# Sequence edits to a nanobody against a winged helix-turn-helix protein

## Starting design and its interface

The target was a winged helix-turn-helix domain-containing protein from Betaproteobacteria; the sequence used may be only one domain of it. This fold is common among DNA-binding proteins.

Target sequence: MKARTLVTQRLYFGLKAIDLRAATGRVLSRVVGLPPERARVSARHLRQDFGVDTVQGNTLVEQLVAEGLLEPPGELQADYGVTERFVEYASARVVEPLPRERARQLLVHACELATRVNGQWTHNPLEIEAVAPFGCYMSRDRQLAELPLGIVVRPRARRARWGRAQTKSDGAREIRAQFRELSSFIHVRMVNDTRRLPRPFAVAFHADSPALVASPSSHPA

The binder was a nanobody of 119 residues, numbered here sequentially along the chain.

Starting binder sequence: QVKLQESGGGLVQPGGSLRLSCASSVPIYTFFFLGWYRQAPGKQRELVAGINLLGIKRYADSVKGRFTISRDDAKNTVFLQMNSLTTEDTAVYYCNAQEYIGRTKTNYWGQGTQVTVSS

Predicted complex (target, then binder):
């Protein structure tokens, strides 16, 4: 089971990380020792354990279902099923926000990964044109809730001629997974052009530009 | 519109020090690259020092160990600390910033600041 990390100052379903972990823990205590098919909880118990009223609870339950933490009731089942993803939240580590220096180190690793991906012999029809942080990275904050990365992909000029061809959809999924594996703080936005990235953003890696190369023939007029 | 303004140039004796500043009209964390170039009379403009948004630094071989580039994102300013200056460092120093707009890398240049090293 993949370890889940929650950030202390980030809100999840309207709750702080520590409160969410406590509330999900209370829910799980109701189903301790039950087999998965009987690990179910009522909306009323969910409201009690999250400390919310009926209106707030309806919204919360909808969000939890939409995010895969709860299975909705079936035709013959009135209660909500607790999922493995719900258990991940209840057992999550709660950590401090990401310091900007650490975000910069993660960004260095992401740019190194992009270089490695582009240099590998592969059936993947895509390569990485750019890596571009956006969102809260572009703020002046010293502490960040996440590292949102734009990954700009393009067709790969060199590709394997024999063996199984990989689709663009599968190739994009593979690349996304590689960046997500770097850190639970990383949130990937895949696009095919930097102009499609949420603004503001900055380009940290570009396949056609070495990071510190400038043309000596460019002069002020 | 992006404007870069250099300051801190002047006349200094060999072995002396100067600190150049480049103030940006826009946040500097938006730039792919920030750097200092110099051009002596009759010579081509050359890169002196650069820093990217990751904080990775590069120096010309002739200035390694003597010059230090740094950035202050809160002040929108990039600096070049120049120590142990020699007459060969005499040049106009230009601030450069580069960003991507779509697929195009755009260069912005300051107007330059004169550094003269002489007895």
């Amino acid at each position: 089971m993949k370890a889940r990390t929650l950030v202390t100052q980030r809100l999840y379903f309207g709750l702080k990380a520590i409160d969410l972990r406590a509330a999900t823990g209370r829910v799980l205590s109701r189903v301790v020792g039950l087999p998965p098919e009987r690990a179910r909880v009522s909306a009323r118990h969910l409201r009690q354990d999250f400390g919310v009223d009926t209106v707030q609870g309806n919204t919360l339950v909808e969000q939890l279902v939409a995010e895969g933490l709860l299975e909705p009731p079936g035709e013959l089942q009135a209660d909500y099923g607790v999922t493995e993803r719900f258990v991940e939240y209840a057992s999550a580590r709660v950590v401090e926000p990401l310091p900007r220096e650490r975000a910069r180190q993660l960004l260095v690793h992401a740019c190194e990964l992009a270089t490695r991906v582009n240099g590998q012999w592969t059936h993947n029809p895509l390569e990485i044109e750019a890596v571009a942080p956006f969102g809260c990275y572009m703020s002046r904050d010293r502490q960040l809730a996440e590292l949102p990365l734009g990954i700009v992909v393009r067709p790969r000029a060199r590709r394997a001629r024999w063996g199984r061809a990989q689709t663009k959809s599968d190739g994009a999924r593979e690349i996304r997974a590689q960046f997500r594996e770097l850190s639970s703080f990383i949130h990937v936005r895949m696009v095919n052009d930097t102009r499609r990235l949420p603004r503001p953003f900055a380009v940290a890696f570009h396949a056609d530009s070495p990071a510190l190369v400038a043309s000596p023939s460019s002069h002020p007029a | 519109q992006v404007k870069l303004q250099e300051s801190g140039g002047g006349l200094v004796q060999p072995g002396g020090s100067l600190r150049l500043s480049c103030a940006s009209s826009v946040p500097i964390y938006t730039f792919f690259f920030l750097g200092w170039y110099r051009q002596a009379p009759g010579k081509q403009r050359e890169l002196v020092a650069g820093i990217n948004l990751l904080g990775i630094k590069r120096y010309a071989d002739s200035v390694k160990g003597r010059f230090t580039i740094s950035r202050d994102d809160a002040k929108n300013t990039v600096f070049l600390q120049m120590n142990s200056l020699t007459t060969e460092d005499t040049a106009v120093y230009y601030c450069n910033a580069q960003e991507y707009i779509g697929r195009t890398k755009t260069n912005y240049w300051g107007q330059g600041t004169q550094v003269t090293v002489s007895s």

Everything below was computed, not measured: the structures are models, and the binding outcomes are predictions drawn from a model's own scoring of the interface. Whether any of these designs truly binds is unknown.

In the starting model, all three CDRs met the target. In CDR1, Y29 and T30 lay against target M138, F32 sat among target V203, A204, F205, S209 and A211, and F33 met target L212. In CDR2, N52 and R58 also lay against L212, L53 touched A204, and L54 reached target helix residues L107, V108 and C111. In CDR3, Y100 contacted V203 and H206 and hydrogen-bonded to S209, as did K105. The backbone of G102 hydrogen-bonded to T194, and R103 formed salt bridges with E129 and D193.

Each variant was built on the best design so far, called the reference. Its edits were kept only if it was predicted to bind better.

## 1. L to N at position 54

The edit was L to N at position 54, in CDR2. L54 of the binder lay against target L107, V108 and C111, a largely nonpolar patch. The L54N variant showed reduced predicted binding to the target, and the reference was unchanged. The new side chain could not be placed with confidence, so its contacts are unknown. A likely reason is polarity: N offers an amide where the target presents mostly hydrocarbon.

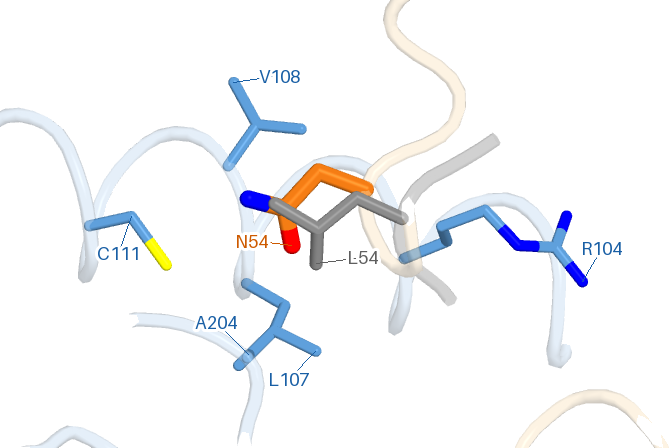
Close-up of L54N, with the old side chain in gray, the new one in orange and target residues R104, L107, V108, C111 and A204 in blue. Here and below, any dashes link polar atoms that lie close in one sampled model; the text goes by what most predictions agree on, which may be fewer bonds.

## 2. F to L at position 32

The edit was F to L at position 32, in CDR1. F32 was surrounded by target V203, A204, F205, S209 and A211. Against the reference, the F32L variant was predicted to lose on affinity, and F32 was retained. No reliable model of the new contacts was obtained. L is nonpolar too, but it is smaller and lacks the aromatic ring, so it probably filled this site less well.

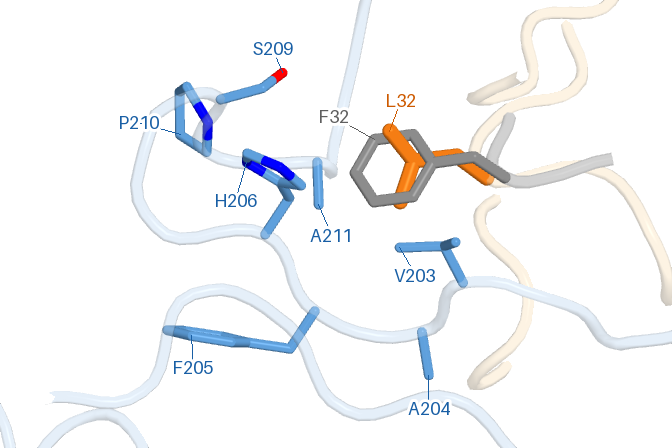
Close-up of F32L with target residues V203, A204, F205, H206, S209, P210 and A211.

## 3. L to P at position 54

The edit was L to P at position 54, the CDR2 position that met target L107, V108 and C111. Introducing L54P into the binder was predicted to raise its affinity for the target by a large margin, and P54 entered the reference. P54 kept L107 and V108, gave up C111 and gained A204. Nearby, T30 now reached A202 and I56 reached V108. P is compact, nonpolar and conformationally restricted, which may suit this patch, though the modest change in contacts does not account for the size of the gain.

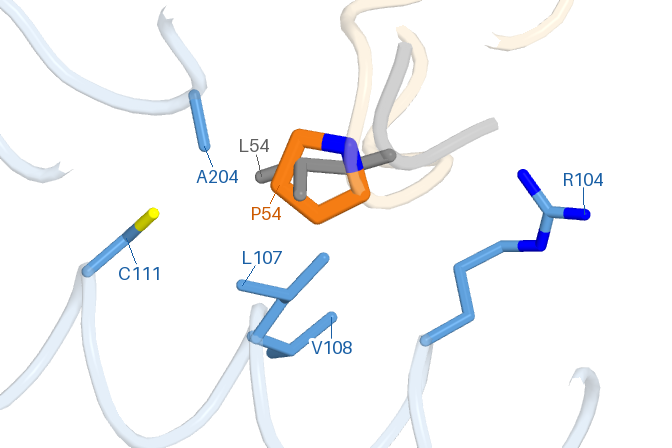
Close-up of L54P with target residues R104, L107, V108, C111 and A204.

## 4. Y to R at position 29, L to D at position 53, Y to G at position 100

Three edits were combined: Y to R at position 29 in CDR1, L to D at position 53 in CDR2, and Y to G at position 100 in CDR3. In the reference, the Y29 side chain hydrogen-bonded to the target backbone at M138 and S139, L53 lay against Y137, A202 and A204, and Y100 contacted V203 and H206 and hydrogen-bonded to S209. The binder bearing Y29R, L53D and Y100G was predicted to underperform the reference by a wide margin, so none was kept. No trustworthy placement emerged for any of the three. Charge at the nonpolar contacts of L53 and loss of the whole Y100 side chain are both plausible causes, but they cannot be separated.

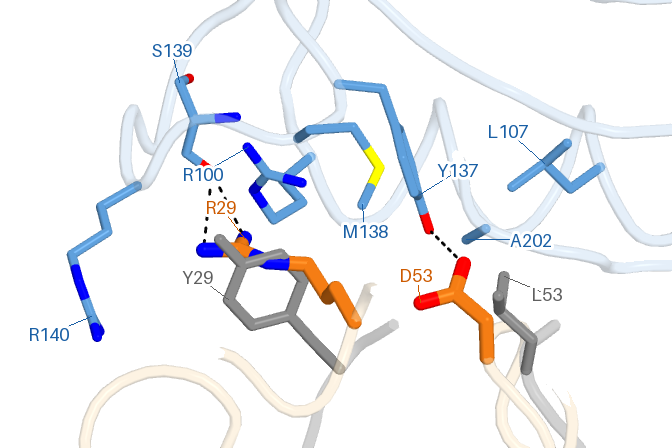
Close-up of L53D and Y29R with target residues R100, L107, Y137, M138, S139, R140 and A202.

## 5. F to L at position 32, G to W at position 55

F to L at position 32 was combined with G to W at position 55, in CDR2. F32 touched target V203, A204, F205, H206 and S209, while G55 only grazed R104. Substitution set F32L, G55W; predicted standing against the reference: far below it. Neither edit was kept. The new contacts could not be modelled reliably. F32L had already been predicted to weaken binding alone, and the bulk of W at position 55 may have added to the loss.

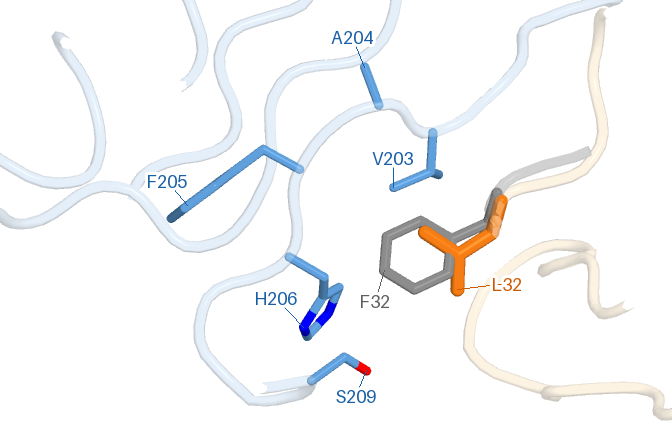
Close-up of F32L, laid onto the earlier design's pose, with target residues V203, A204, F205, H206 and S209.

## 6. P to L at position 54, R to K at position 58

P to L at position 54 restored the starting residue there, and R to K at position 58 was added, also in CDR2. P54 touched target L107, V108 and A204; R58 lay against L212. The variant with P54L and R58K showed greatly reduced predicted binding to the target, and the reference stood. L54 regained C111 and its backbone hydrogen-bonded to R104, while K58 kept L212. The binder also shifted on the target, and T30 lost A202. The local contacts therefore do not explain the drop, although it agrees with the earlier preference for P over L at position 54.

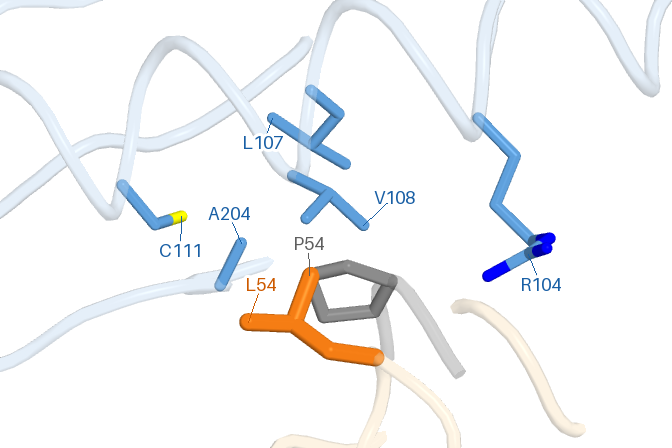
Close-up of P54L with target residues R104, L107, V108, C111 and A204.

## 7. T to S at position 30

The edit was T to S at position 30, in CDR1, where T30 lay against target M138 and A202. Against the reference, the T30S variant was predicted to tie on affinity, and T30 was kept. S30 only brushed the same two residues, while binder Y37 gained contact with A214 and a hydrogen bond to its backbone. S lacks the methyl group of T, a small loss that the new Y37 contacts may have offset.

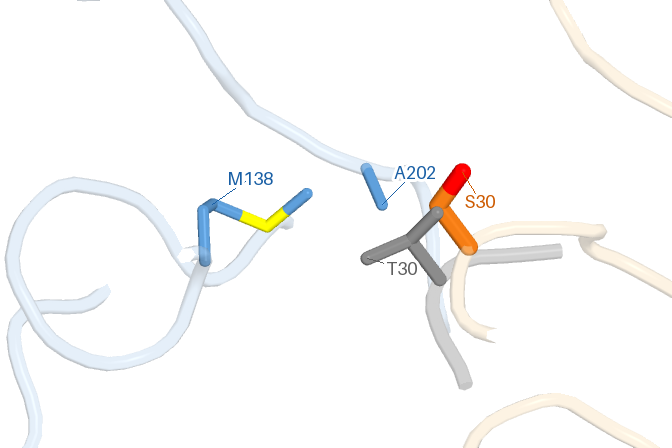
Close-up of T30S with target residues M138 and A202.

## 8. Y to M at position 29, L to V at position 53

Y to M at position 29 was combined with L to V at position 53. The Y29 side chain hydrogen-bonded to the target backbone at M138 and S139, and L53 touched Y137, A202 and A204. Introducing Y29M and L53V into the binder was predicted to raise its affinity for the target, and both edits entered the reference. The binder shifted: M29 lay against M138, V53 kept A202 and A204, and R103 gained contact with E129, while T30 lost M138 and A202. Both new residues are nonpolar, which suits their neighbors, but the contacts do not show which edit helped.

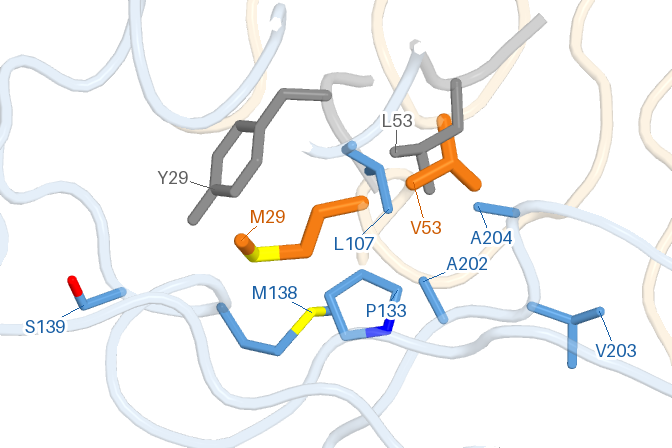
Close-up of L53V and Y29M with target residues L107, P133, M138, S139, A202, V203 and A204.

## 9. F to H at position 33, Y to V at position 100, N to A at position 107

F to H at position 33 was combined with two CDR3 edits, Y to V at position 100 and N to A at position 107. F33 met target L212, Y100 contacted V203 and H206 and hydrogen-bonded to H206 and S209, and N107 just reached S218. The binder bearing F33H, Y100V and N107A was predicted to underperform the reference, which did not change. V100 kept only V203, and H33 and A107 had no lasting contact. V cannot form side-chain hydrogen bonds, so the loss of those made by Y100 is a likely contributor.

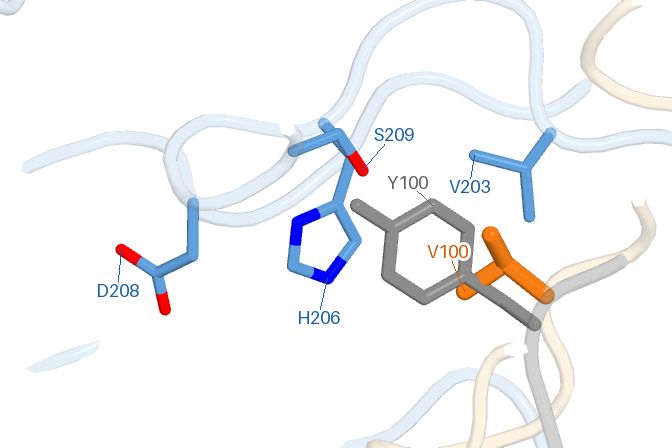
Close-up of Y100V with target residues V203, H206, D208 and S209.

## 10. K to T at position 57

The edit was K to T at position 57, in CDR2, where K57 had no lasting contact with the target. Substitution set K57T; predicted standing against the reference: about level. The edit was not adopted. T57 made no lasting contact either, which fits a position facing away from the interface.

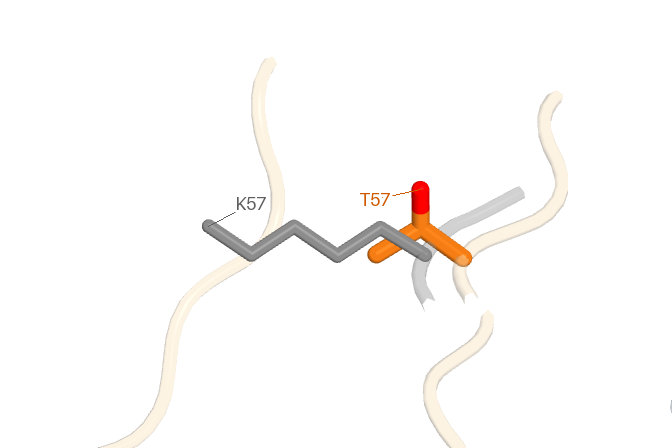
Close-up of K57T, with no target residue close enough to be drawn.

## 11. G to A at position 55, Y to R at position 100, R to Y at position 103

G to A at position 55 was combined with Y to R at position 100 and R to Y at position 103. G55 had no lasting contact. Y100 touched target V203 and H206 and hydrogen-bonded to H206 and S209, while R103 formed salt bridges with E129 and D193. The variant with G55A, Y100R and R103Y showed far weaker predicted binding to the target, and nothing was carried forward. The new side chains could not be located dependably. Losing both the Y100 contacts and the R103 charge pairing is a plausible cause, but the edits were not tested apart.

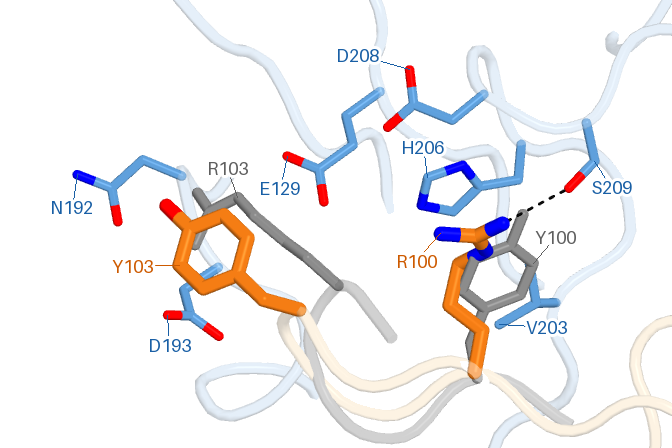
Close-up of Y100R and R103Y with target residues E129, N192, D193, V203, H206, D208 and S209.

## 12. F to I at position 33, N to Q at position 52, V to Y at position 53

F to I at position 33 was combined with N to Q at position 52 and V to Y at position 53. F33 and N52 both lay against target L212, and V53 touched A202 and A204. Against the reference, the variant with F33I, N52Q and V53Y was predicted to lose heavily on affinity, and the reference stayed in place. Its interface was too uncertain to interpret. Y is much larger than V and may have crowded the contact with the two alanines, but the other edits could equally be responsible.

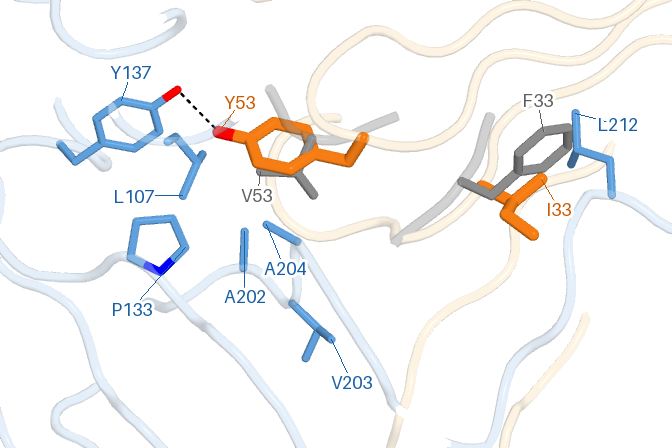
Close-up of V53Y and F33I with target residues L107, P133, Y137, A202, V203, A204 and L212.

## 13. F to Y at position 33, G to P at position 55

F to Y at position 33 was combined with G to P at position 55. F33 lay against target L212; G55 had no lasting contact. Introducing F33Y and G55P into the binder was predicted to lower its affinity for the target, so neither was kept. Y33 still met L212, and P55 came just within reach of R104. These contacts do not explain the loss, nor do they assign it to either edit.

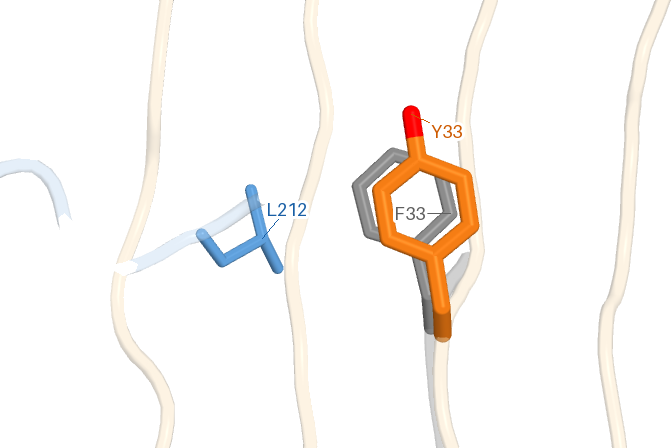
Close-up of F33Y with target residue L212.

## 14. I to V at position 51, R to Y at position 58, R to S at position 103

I to V at position 51 and R to Y at position 58, both in CDR2, were combined with R to S at position 103 in CDR3. I51 and R58 had no lasting contact in the reference, while R103 formed salt bridges with target E129 and D193 and hydrogen-bonded to the backbone of N192. The binder bearing I51V, R58Y and R103S was predicted to outperform the reference, and all three edits were carried forward. The binder shifted again. S103 hydrogen-bonded to E129, the G102 backbone hydrogen-bonded to T194, V51 skimmed L212, and Y58 skimmed L212 and V213. Since two salt bridges were given up, the contacts do not plainly explain the gain.

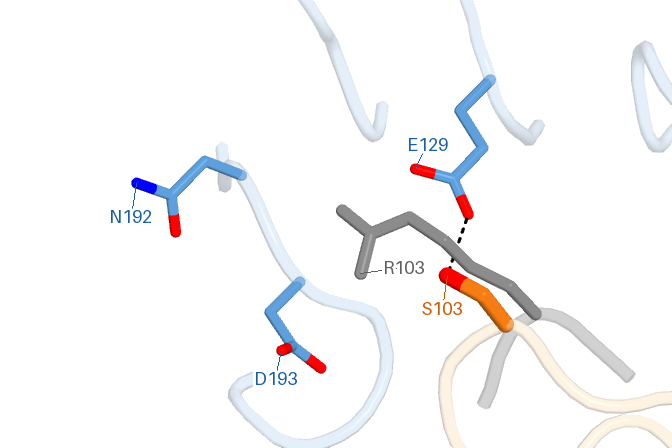
Close-up of R103S with target residues E129, N192 and D193.

## 15. G to L at position 55, K to T at position 57

G to L at position 55 was combined with K to T at position 57. G55 had no lasting contact, and K57 only skimmed target V213 and A214. Substitution set G55L, K57T; predicted standing against the reference: about equal. Neither edit was adopted. L55 lay against R104, and T57 touched nothing consistently. The added contact was at a charged residue, where a nonpolar side chain may gain little.

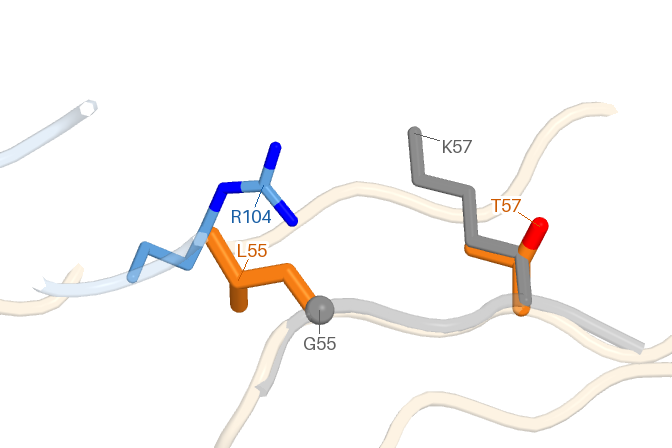
Close-up of K57T and G55L with target residue R104.

## 16. S to I at position 103

The edit was S to I at position 103, where S103 hydrogen-bonded to target E129. The S103I variant showed reduced predicted binding to the target, and S103 was retained. I103 merely grazed E129, and N52 lost its contact with L212. The I side chain cannot hydrogen-bond, which makes it a poor partner for an acidic residue and probably accounts for part of the loss.

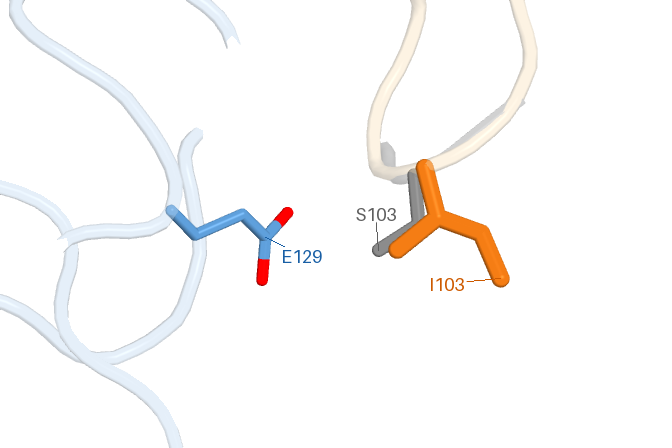
Close-up of S103I with target residue E129.

## 17. L to M at position 34, G to L at position 55, K to T at position 57

L to M at position 34, in CDR1, was added to the pair G to L at position 55 and K to T at position 57. L34 and G55 had no lasting contact, and K57 skimmed target V213 and A214. Against the reference, the variant with L34M, G55L and K57T was predicted to tie on affinity, and the reference was kept. L55 met R104, T57 touched S218 and shared a backbone hydrogen bond with S215, and I56 gained A214. M34 stayed clear of the target. The extra contacts brought no predicted benefit, and the model does not show why.

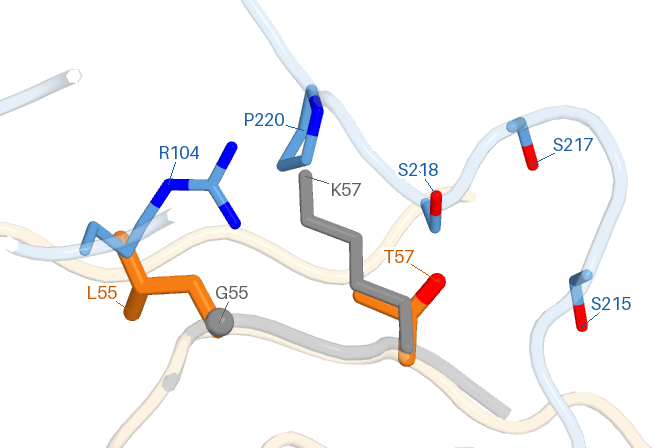
Close-up of K57T and G55L with target residues R104, S215, S217, S218 and P220.

## 18. F to Y at position 33, N to A at position 52

F to Y at position 33 was combined with N to A at position 52. F33 and N52 both lay against target L212. Introducing F33Y and N52A into the binder was predicted to lower its affinity for the target severely, and neither edit was kept. The binder shifted, and neither new residue held a lasting contact; P54 also lost A204, while Y58 gained P216. Losing both contacts with L212 probably contributed, though the share of each edit is unknown.

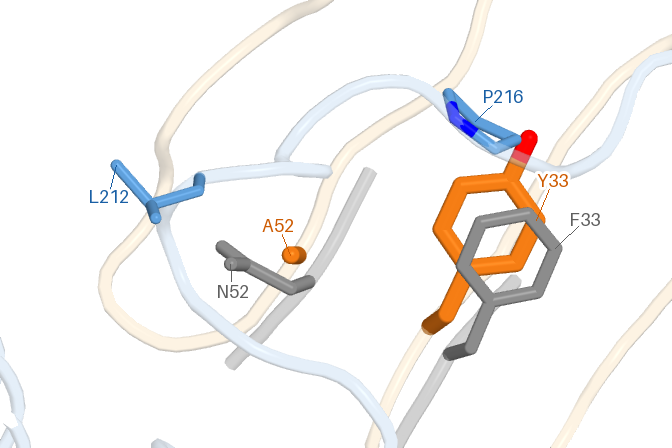
Close-up of F33Y and N52A with target residues L212 and P216.

## Final design

The best design was the reference set by the variant with I51V, R58Y and R103S. It also carried L54P, Y29M and L53V, and was predicted to bind far better than the starting design.

Final binder sequence: QVKLQESGGGLVQPGGSLRLSCASSVPIMTFFFLGWYRQAPGKQRELVAGVNVPGIKYYADSVKGRFTISRDDAKNTVFLQMNSLTTEDTAVYYCNAQEYIGSTKTNYWGQGTQVTVSS

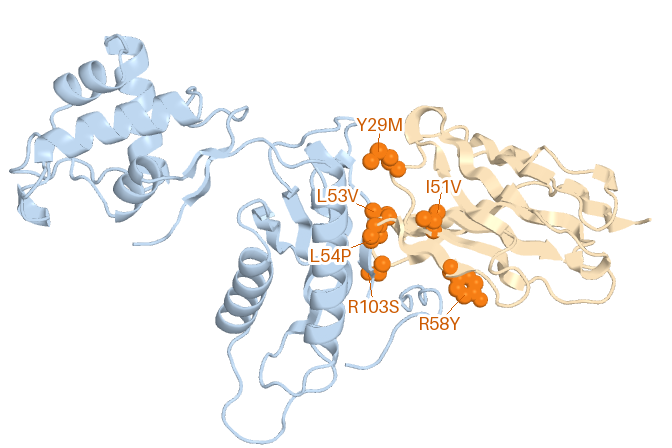
The whole final complex, with the target in pale blue, the binder in pale orange and the side chains that differ from the start as orange spheres.

## What this target wants from a binder

The predictions favor a compact, nonpolar CDR2 tip against target L107, V108 and A204. Position 54 is the clearest case: P was preferred to L by a large margin, and N was worse than L. At position 53, a small nonpolar residue beside A202 and A204 is the safest choice. V was part of an improvement, whereas D and Y appeared only in combinations that lost.

In CDR1, the predictions favor keeping F at position 32, where L lost on its own, amid V203, A204, F205, H206 and S209. F33 and N52, both against L212, are best left alone: every combination that changed F33 lost, including both that changed N52, although neither position was tested singly. M at position 29 suits M138, with the caution that it arrived together with V53.

In CDR3, Y100 combines an aromatic ring with hydrogen bonds to H206 and S209. G, V and R there all featured in losing combinations. Position 103 faces acidic E129 and favors a side chain able to hydrogen-bond: S was preferred to I in a direct test. Its advantage over R is less certain, because V51 and Y58 arrived with it.

Positions 30 and 57 tolerated the single edits tried, so they offer little predicted leverage. At position 55, L was neutral alongside T57, while W, A and P appeared only in losing combinations. Above all, the predictions advise against placing polar or charged groups on the nonpolar CDR2 patch, trimming the aromatic residue at position 32, or counting added contacts at the rim as added affinity.